# Designing an antibody against an Acinetobacter PepSY domain

A tyrosine stands among lysines, an arginine and an aspartate on the strands of the target, a PepSY domain-containing protein from Acinetobacter. The binder is an antibody Fv with a heavy chain (HC) and a light chain (LC).

Target sequence: MKFNIKKILTFLTLAISLAFFSNYMTNRDYKKNEKNIAQIFQQDTELHEKYGTIENYKLRKSGWYSGDSQEHTPYYYYHFYIKGNLKDGVIELKTYENQEKYAIKYIQ

Starting design: VH: EVQLVQSGPELKKPGASVKVSCKASGYTFTDGFMNWVRQAPGQGLEWMGWIDTDTGETTYADDFKGRFVFSLDTSVSTAYLQISSLKAEDTAVYYCERDATGDNWGQGTLVTVSS VL: DIQVTQSPSSLSASVGDRVTITCITSTDVEYFLNWYQQKPGKVPKLLISGASSLQPGVPSRFSGSGSGTDFTLTISSLQPEDVATYYCLQFSPQYDTFGQGTKVEIK

Folding the sequences together gives this model.
């Protein structure tokens, strides 16, 4: 039995391409809002009241919610681990297309 | 106070299935992630993966892709771990744990797989 | 897949001794490493979050340091109630990994 090297290489190339596309789409959402997110973490007073100065933060997961028929608007959501000088924690940050609105839910 | 209460110990034969439950109280169940952690007798802790308790999205560690399935019933604030085609090496204590930065662990569920 | 190497695997020390446990990760995890204590027959307990942040109710003799790939848990003066197995946990965007554990005993 003869293995078809070209078919194997084509399949591997496709699998690698799909993995890169998935990673690209995830990173694109974060990069699109990265500066706005950094500004929020620098300036939000309630966040600083809870955690102090934000020393570092790490994106755990992000996504996009398209809204529903009950007048909820679309938003991006981000789960962050927060390292602050008073306390560490976990938040969900929601941001909207206009970039003037955001909401923080304190998980921990 | 936050509590994670797991189902009781299970004794199973190889080839069977088991479903471990983890009922959460004292916080909003859909806010965050639930981790599952395994500890075989006399061995260390192994992270198995997590489930997003809002969306149901799952991530499994490499060694736990296949026979291990996380699920939820948000109406009763409960996370589940199902193990199919049980093997002797699945004998362990299984913990649920709320978020990596939290200090909320279930009491553990011993699953014993013996012929 | 991120490897975490914890050392030593076990140690025995006298009450009052300074104890040091290390974790080395295969990639840079910044400050995102936790330390857990598991006493015999008990569930794990979070001691230190984010490499260095001491959890409420944890005695001040426990401290954590490090960033990147090299992390240290220190017990400045070992007490009898510190007999336990200690684990580090790295957390990355997709995967967590526990160290193998360090069993601490009293001489």
């Amino acid at each position: 039995m003869k293995f078809n090297i070209k078919k194997i290489l084509t399949f591997l190339t496709l699998a690698i391409s799909l993995a890169f596309f998935s990673n690209y789409m995830t990173n694109r959402d974060y990069k699109k809002n990265e500066k706005n997110i950094a500004q929020i973490f620098q300036q939000d007073t309630e966040l600083h009241e809870k955690y102090g100065t934000i020393e570092n933060y790490k994106l755990r997961k992000s996504g996009w919610y398209s809204g529903d028929s009950q007048e909820h608007t679309p938003y991006y959501y981000y789960h962050f681990y927060i390292k602050g000088n008073l306390k560490d924690g976990v938040i969900e940050l929601k941001t909207y297309e206009n970039q003037e609105k955001y909401a923080i839910k304190y998980i921990q | 106070e936050v509590q994670l209460v797991q189902s009781g110990p299970e004794l199973k034969k190889p080839g069977a299935s088991v479903k471990v439950s983890c009922k959460a109280s004292g916080y909003t169940f859909t806010d965050g992630f639930m981790n599952w952690v395994r500890q075989a007798p006399g061995q260390g802790l192994e992270w198995m993966g997590w489930i997003d308790t809002d969306t149901g999205e799952t991530t499994y560690a490499d060694d736990f892709k296949g026979r291990f399935v996380f699920s939820l019933d948000t109406s009763v604030s409960t996370a589940y771990l199902q193990i199919s085609s049980l093997k002797a090496e699945d004998t362990a204590v299984y913990y649920c744990e709320r978020d990596a930065t939290g200090d909320n662990w279930g009491q553990g569920t011993l699953v014993t797989v013996s012929s | 897949d991120i490897q975490v190497t914890q050392s030593p695997s076990s140690l025995s020390a006298s009450v009052g001794d300074r104890v040091t446990i290390t974790c080395i990760t295969s990639t840079d995890v910044e400050y995102f490493l936790n330390w857990y204590q598991q006493k015999p027959g008990k569930v794990p307990k979070l001691l230190i979050s984010g490499a260095s942040s001491l959890q409420p109710g944890v005695p001040s003799r426990f401290s954590g340091s490090g960033s990147g790939t090299d992390f240290t848990l220190t017990i400045s003066s070992l007490q009898p109630e510190d007999v336990a197995t200690y684990y580090c946990l790295q957390f990355s965007p997709q995967y967590d990994t526990f160290g193998q554990g360090t069993k601490v005993e009293i001489k």

All structures and substitution effects here come from computer prediction, not measurement. Numbering is sequential along each chain, and residues without HC or LC belong to the target. Each design is built on and compared with the incumbent, the best so far.

## HC: T to Q at position 101, G to Y at position 102

In CDR-H3, HC T101 rests against Y81, and the HC G102 backbone hydrogen-bonds to Q108. Does enlarging both help or hurt?

Result: It hurts predicted binding. No reliable pose emerges, perhaps because the larger side chains crowd the loop.

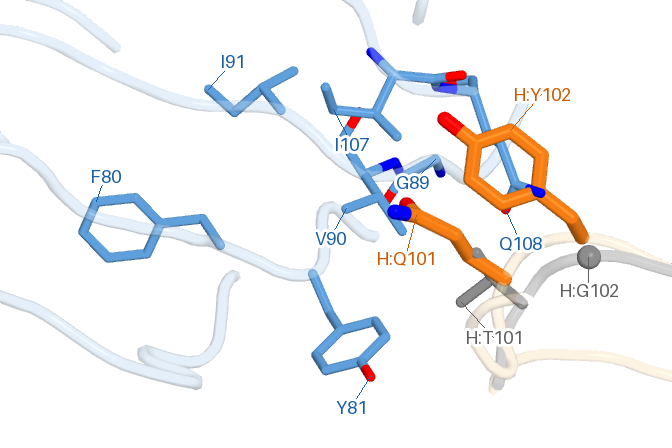
HC T to Q at position 101 and G to Y at position 102, overlaid on the earlier pose near Y81 and Q108, with old side chains gray, new ones orange and target residues blue. Only one of the repeated predictions is pictured each time, with dashes for its possible hydrogen bonds; only those that persist from model to model count as bonds in the text.

## HC: A to V at position 100; LC: Y to F at position 31, S to D at position 92

HC A100 grazes Y81, LC Y31 lies against K83, and the LC S92 backbone hydrogen-bonds to R60. With only these differences, would binding remain the same?

Result: No, it is predicted to increase, and this becomes the incumbent. HC V100 packs against R60, LC F31 stays on K83, LC D92 brushes K58, and HC T101 gains G89. Closer packing may explain the gain, but no substitution can be credited alone.

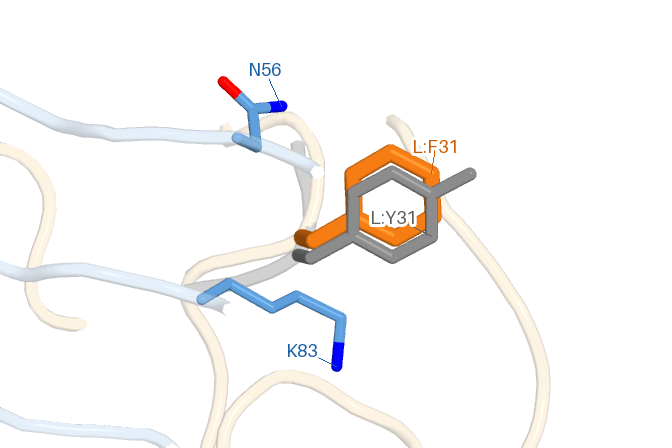
LC Y to F at position 31, with N56 and K83.

## HC: T to S at position 101; LC: S to G at position 53, F to Y at position 91

HC T101 now touches Y81, G89 and V90 and hydrogen-bonds to Q108. LC S53 hydrogen-bonds to K83 and D88, while LC F91 meets Y81. Is this version a better binder?

Result: No, it is modelled as far poorer, with no dependable pose. Losing threonine's methyl group and the LC serine's hydroxyl could weaken two anchors at once.

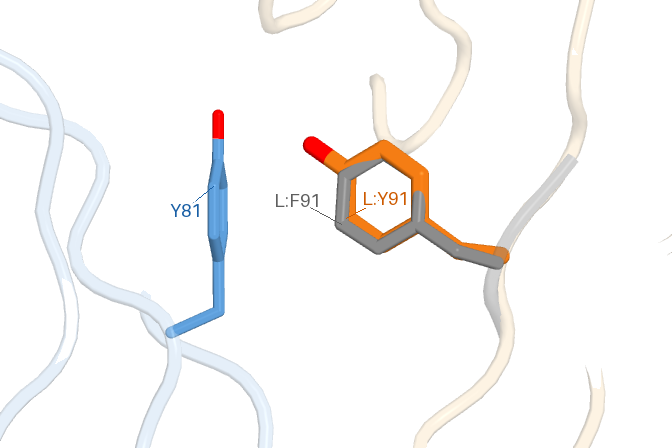
LC F to Y at position 91, overlaid on the earlier pose beside Y81.

## HC: T to S at position 101, G to Y at position 102; LC: S to K at position 53

HC T101 and LC S53 hold those same contacts, and HC G102 skims Q108. Do these substitutions improve binding?

Result: No, predicted binding is much worse, and the pose is uncertain. Lysine near K83 may be repelled, though either HC change could be responsible.

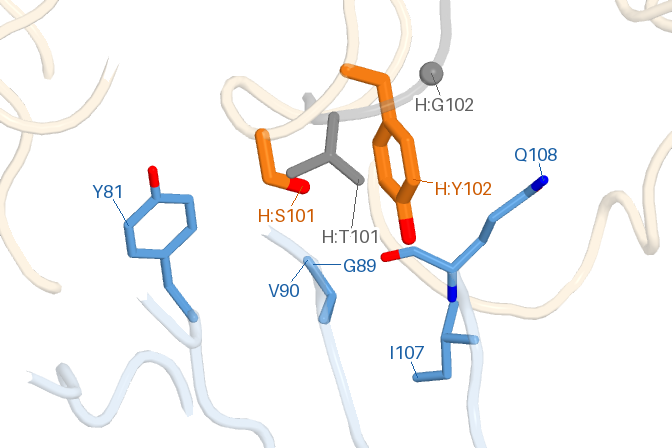
HC T to S at position 101 and G to Y at position 102, with Y81, V90 and Q108.

## LC: F to H at position 32, S to N at position 49

LC F32 packs against K58 and Y81, and the framework residue LC S49 hydrogen-bonds to D88. Does this pair help or hurt?

Result: Neither, by prediction, so the incumbent stays. The binder sits differently, however. LC H32 meets Y77 and H79 and hydrogen-bonds to E92, while LC N49 bonds to Y77 and the W64 backbone. The tie therefore says little about their fit in the original pose.

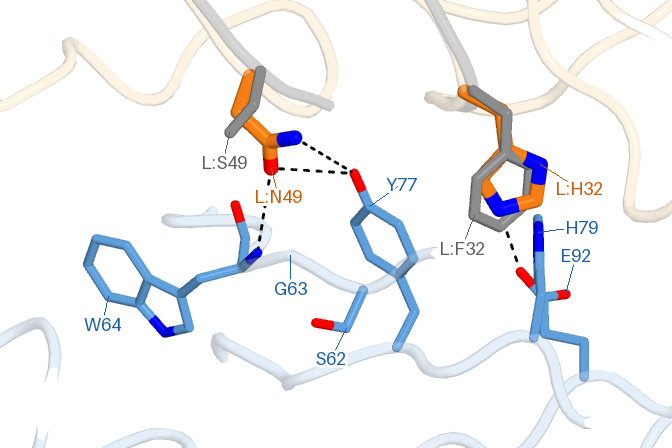
LC F to H at position 32 and S to N at position 49 near W64, Y77, H79 and E92, with the old binder overlaid on the new pose.

## LC: S to I at position 49, G to R at position 50, S to E at position 53

LC S49 and LC S53 hydrogen-bond to D88, LC S53 also to K83, and the LC G50 backbone to Y81 and K83. Would binding survive these replacements unchanged?

Result: No, it is expected to fall sharply, and no convincing pose forms. Bulk and charge probably disrupt a network built from small residues.

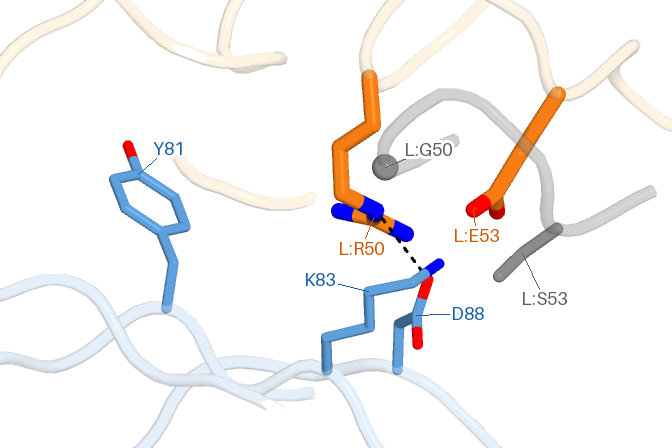
LC G to R at position 50 and S to E at position 53, with Y81, K83 and D88.

## LC: F to L at position 32, S to T at position 53

LC F32 lies on K58 and Y81, and LC S53 links K83 and D88. Does this version outdo the incumbent?

Result: Yes, it is a far better binder in the model and takes over. LC T53 keeps both hydrogen bonds and adds packing on D88. LC L32 retains K58, LC F31 gains Y57, and HC F33 gains R60. The added methyl and the smaller leucine may together allow a closer fit.

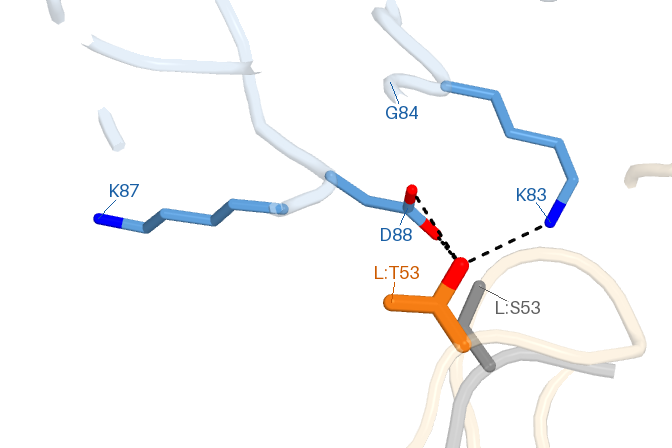
LC S to T at position 53, with K83, K87 and D88.

## LC: F to L at position 31

LC F31, in CDR-L1, spans N56, Y57 and K83. Does leucine bind the target better?

Result: No, predicted binding drops steeply. LC L31 reaches only K83, and new hydrogen bonds from LC E30 to N56 and LC G50 to D88 do not compensate. The broad ring seems necessary to cover this patch.

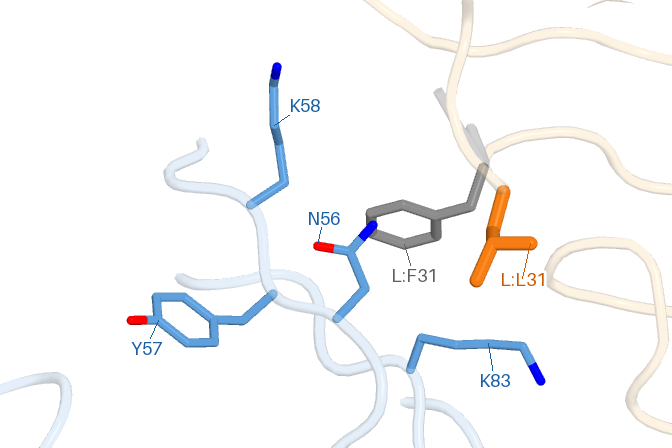
LC F to L at position 31, with N56, Y57, K58 and K83.

## HC: G to N at position 102; LC: F to T at position 31

HC G102 lightly touches Q108, and LC F31 covers N56, Y57 and K83. Do these polar replacements help or hurt?

Result: They hurt computed binding badly. The pose shifts, taking LC T31 to Y65 and Y75, and HC N102 finds no stable partner. LC D96 gains a salt bridge to R60, but HC D31 and HC R98 lose their hold on I107 and Q108. Removing the ring is again a plausible cause.

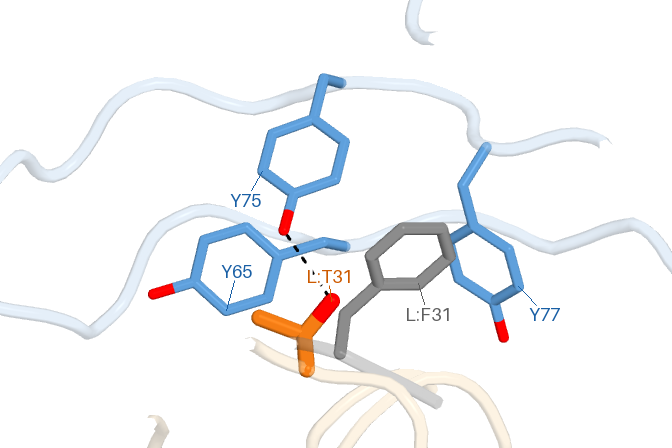
LC F to T at position 31 near Y65 and Y75, with the old binder overlaid on the new pose.

## HC: F to R at position 33

HC F33, in CDR-H1, leans on R60 and K61. With arginine as the only difference, would binding remain the same?

Result: Yes, it is predicted to stay about level, and the incumbent remains. HC R33 puts positive charge near R60, a cost possibly offset by new packing of LC E30 on K58 and LC T53 on K87.

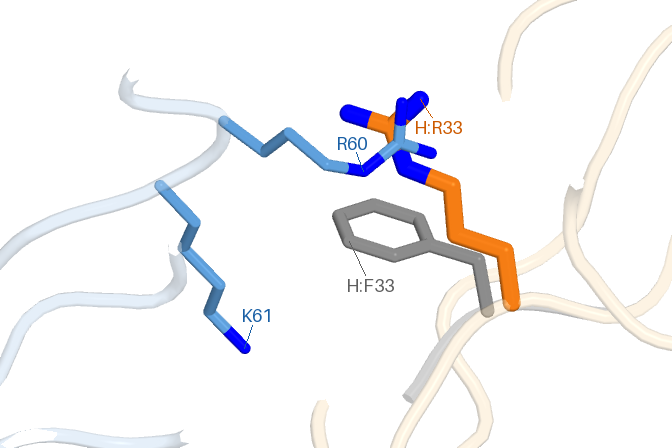
HC F to R at position 33, with R60 and K61.

## LC: S to H at position 52

LC S52, in CDR-L2, hydrogen-bonds to K83. Is the histidine version a better binder?

Result: No, it is predicted to be poorer. LC H52 only grazes K83, and the lost bond apparently outweighs a new salt bridge from HC E57 to K61.

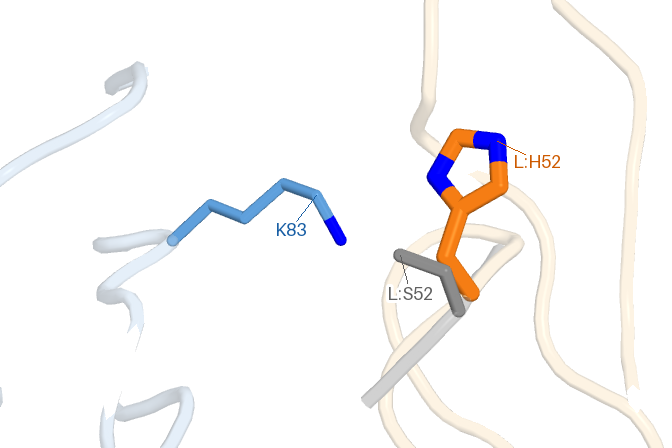
LC S to H at position 52, beside K83.

## HC: D to G at position 99, T to N at position 101; LC: F to Y at position 31

HC D99 forms a salt bridge with R60 and touches Q108. HC T101 contacts Y81, V90 and Q108, and LC F31 contacts N56, Y57 and K83. Does changing all three strengthen binding?

Result: No, modelled binding is far weaker, with no trustworthy pose. The starting design binds in the model with LC Y31, so the CDR-H3 changes are likelier causes.

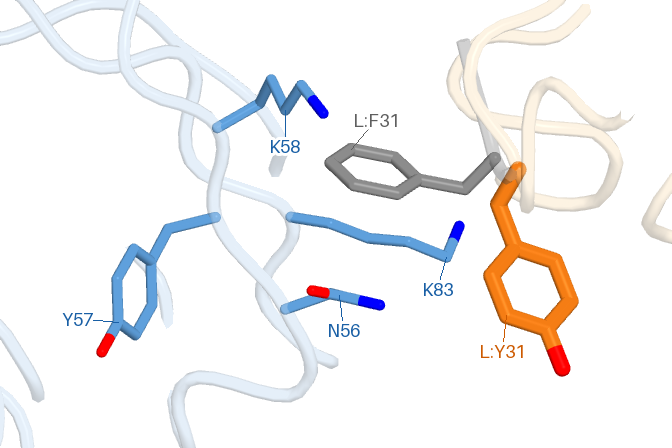
LC F to Y at position 31, overlaid on the earlier pose near N56, Y57, K58 and K83.

## LC: Q to P at position 94

LC Q94, in CDR-L3, makes no lasting target contact. Does proline help or hurt?

Result: It helps predicted binding and gives the new incumbent. LC P94 makes no steady contact either, but LC P93 now packs on Y81 and the LC G50 backbone bonds to D88. Proline may stiffen the loop in a useful shape.

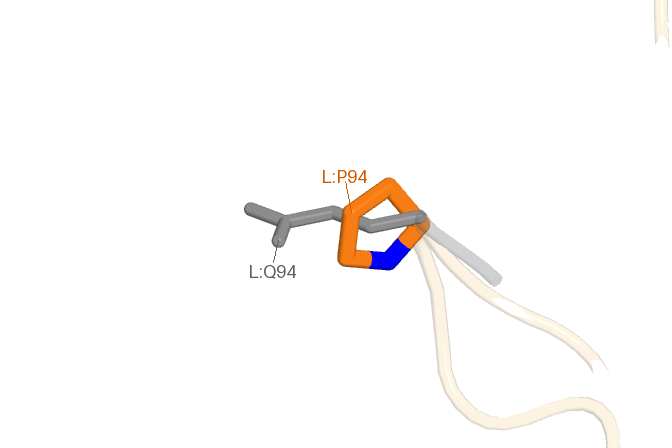
LC Q to P at position 94, with no target residue near enough to draw.

## HC: G to E at position 32, G to Y at position 102

HC G32 just reaches R60, and HC G102 just reaches Q108. With both glycines replaced, would binding remain the same?

Result: No, it is expected to decrease. HC E32 packs on I107, while HC Y102 bonds to the I107 backbone and touches Q108. They appear to displace HC D31 and HC R98, which lose their contacts there.

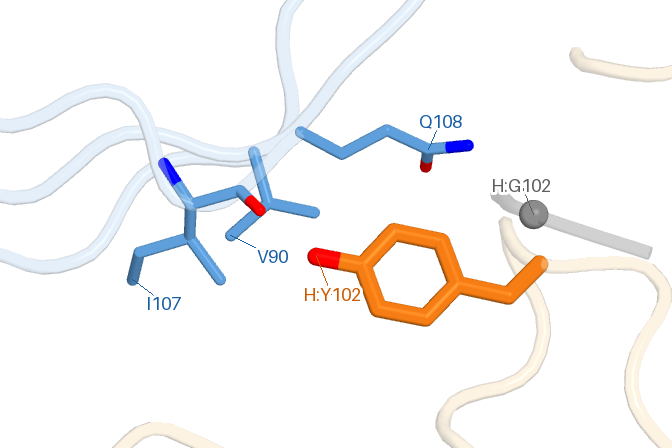
HC G to Y at position 102, with V90, I107 and Q108.

## LC: G to S at position 50, D to N at position 92

The LC G50 backbone bonds to K83 and D88, and LC D92 forms a salt bridge with K58. Is this version the better binder?

Result: No, they are on par in the prediction, so the incumbent stands. LC S50 still bonds to both partners, and LC N92 hydrogen-bonds to K58. Preserving those partners probably explains the tie.

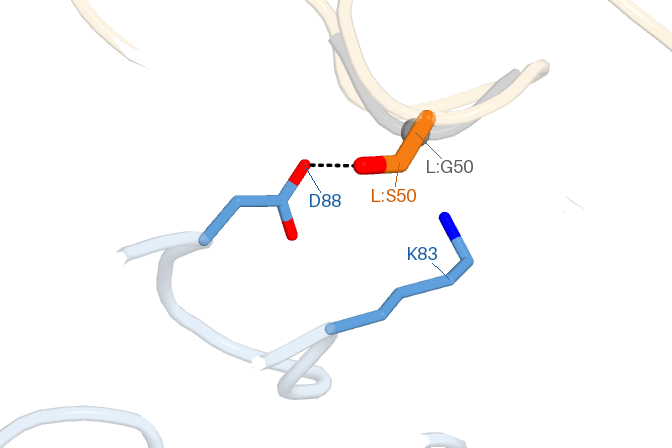
LC G to S at position 50, with K83 and D88.

## HC: F to L at position 33; LC: F to Y at position 91

HC F33 rests on R60 and K61, and LC F91 on Y81. Does this pair raise binding?

Result: No, predicted binding stays about the same, and neither substitution is kept. HC L33 retains R60 and LC Y91 retains Y81, though HC D99 loses a hydrogen bond to Y81. The remaining packing seems sufficient.

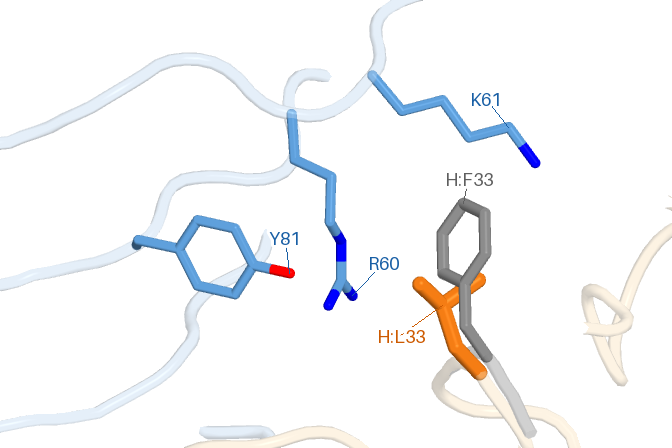
HC F to L at position 33, with R60, K61 and Y81.

## The best design

The best design is the one that introduces LC P94, and it also carries HC V100 and LC F31, L32, T53 and D92. It has a confidently modelled interface and is predicted to bind far better than the start.

Final design: VH: EVQLVQSGPELKKPGASVKVSCKASGYTFTDGFMNWVRQAPGQGLEWMGWIDTDTGETTYADDFKGRFVFSLDTSVSTAYLQISSLKAEDTAVYYCERDVTGDNWGQGTLVTVSS VL: DIQVTQSPSSLSASVGDRVTITCITSTDVEFLLNWYQQKPGKVPKLLISGASTLQPGVPSRFSGSGSGTDFTLTISSLQPEDVATYYCLQFDPPYDTFGQGTKVEIK

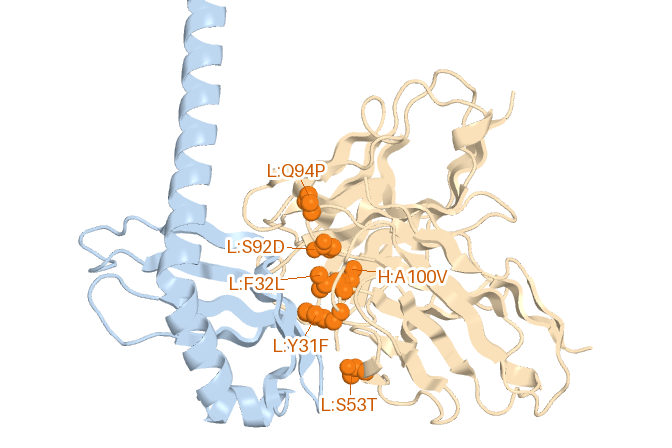
The final complex, with the target pale blue, the binder pale orange and side chains differing from the start as orange spheres.

## What does this target want?

The predictions favor nonpolar packing around Y81, supplied by HC V100 and T101 and LC F31, L32, F91 and P93. LC position 31 suits an aromatic ring that also covers N56, Y57 and K83. Proline at LC position 94 helps, apparently indirectly.

K83 and D88 suit small hydrogen-bonding residues: LC S49, G50, S52 and T53. Acidic residues meet the other basic side chains, with HC D31 at K105, HC D52 at K61, HC D99 at R60, and LC E30 and D92 at K58. HC position 33 tolerates varied side chains.

The predictions argue against removing the ring at LC position 31 or putting bulky residues around K83 and D88. They also discourage replacing HC T101 or enlarging HC G102, although those positions are only ever changed alongside others.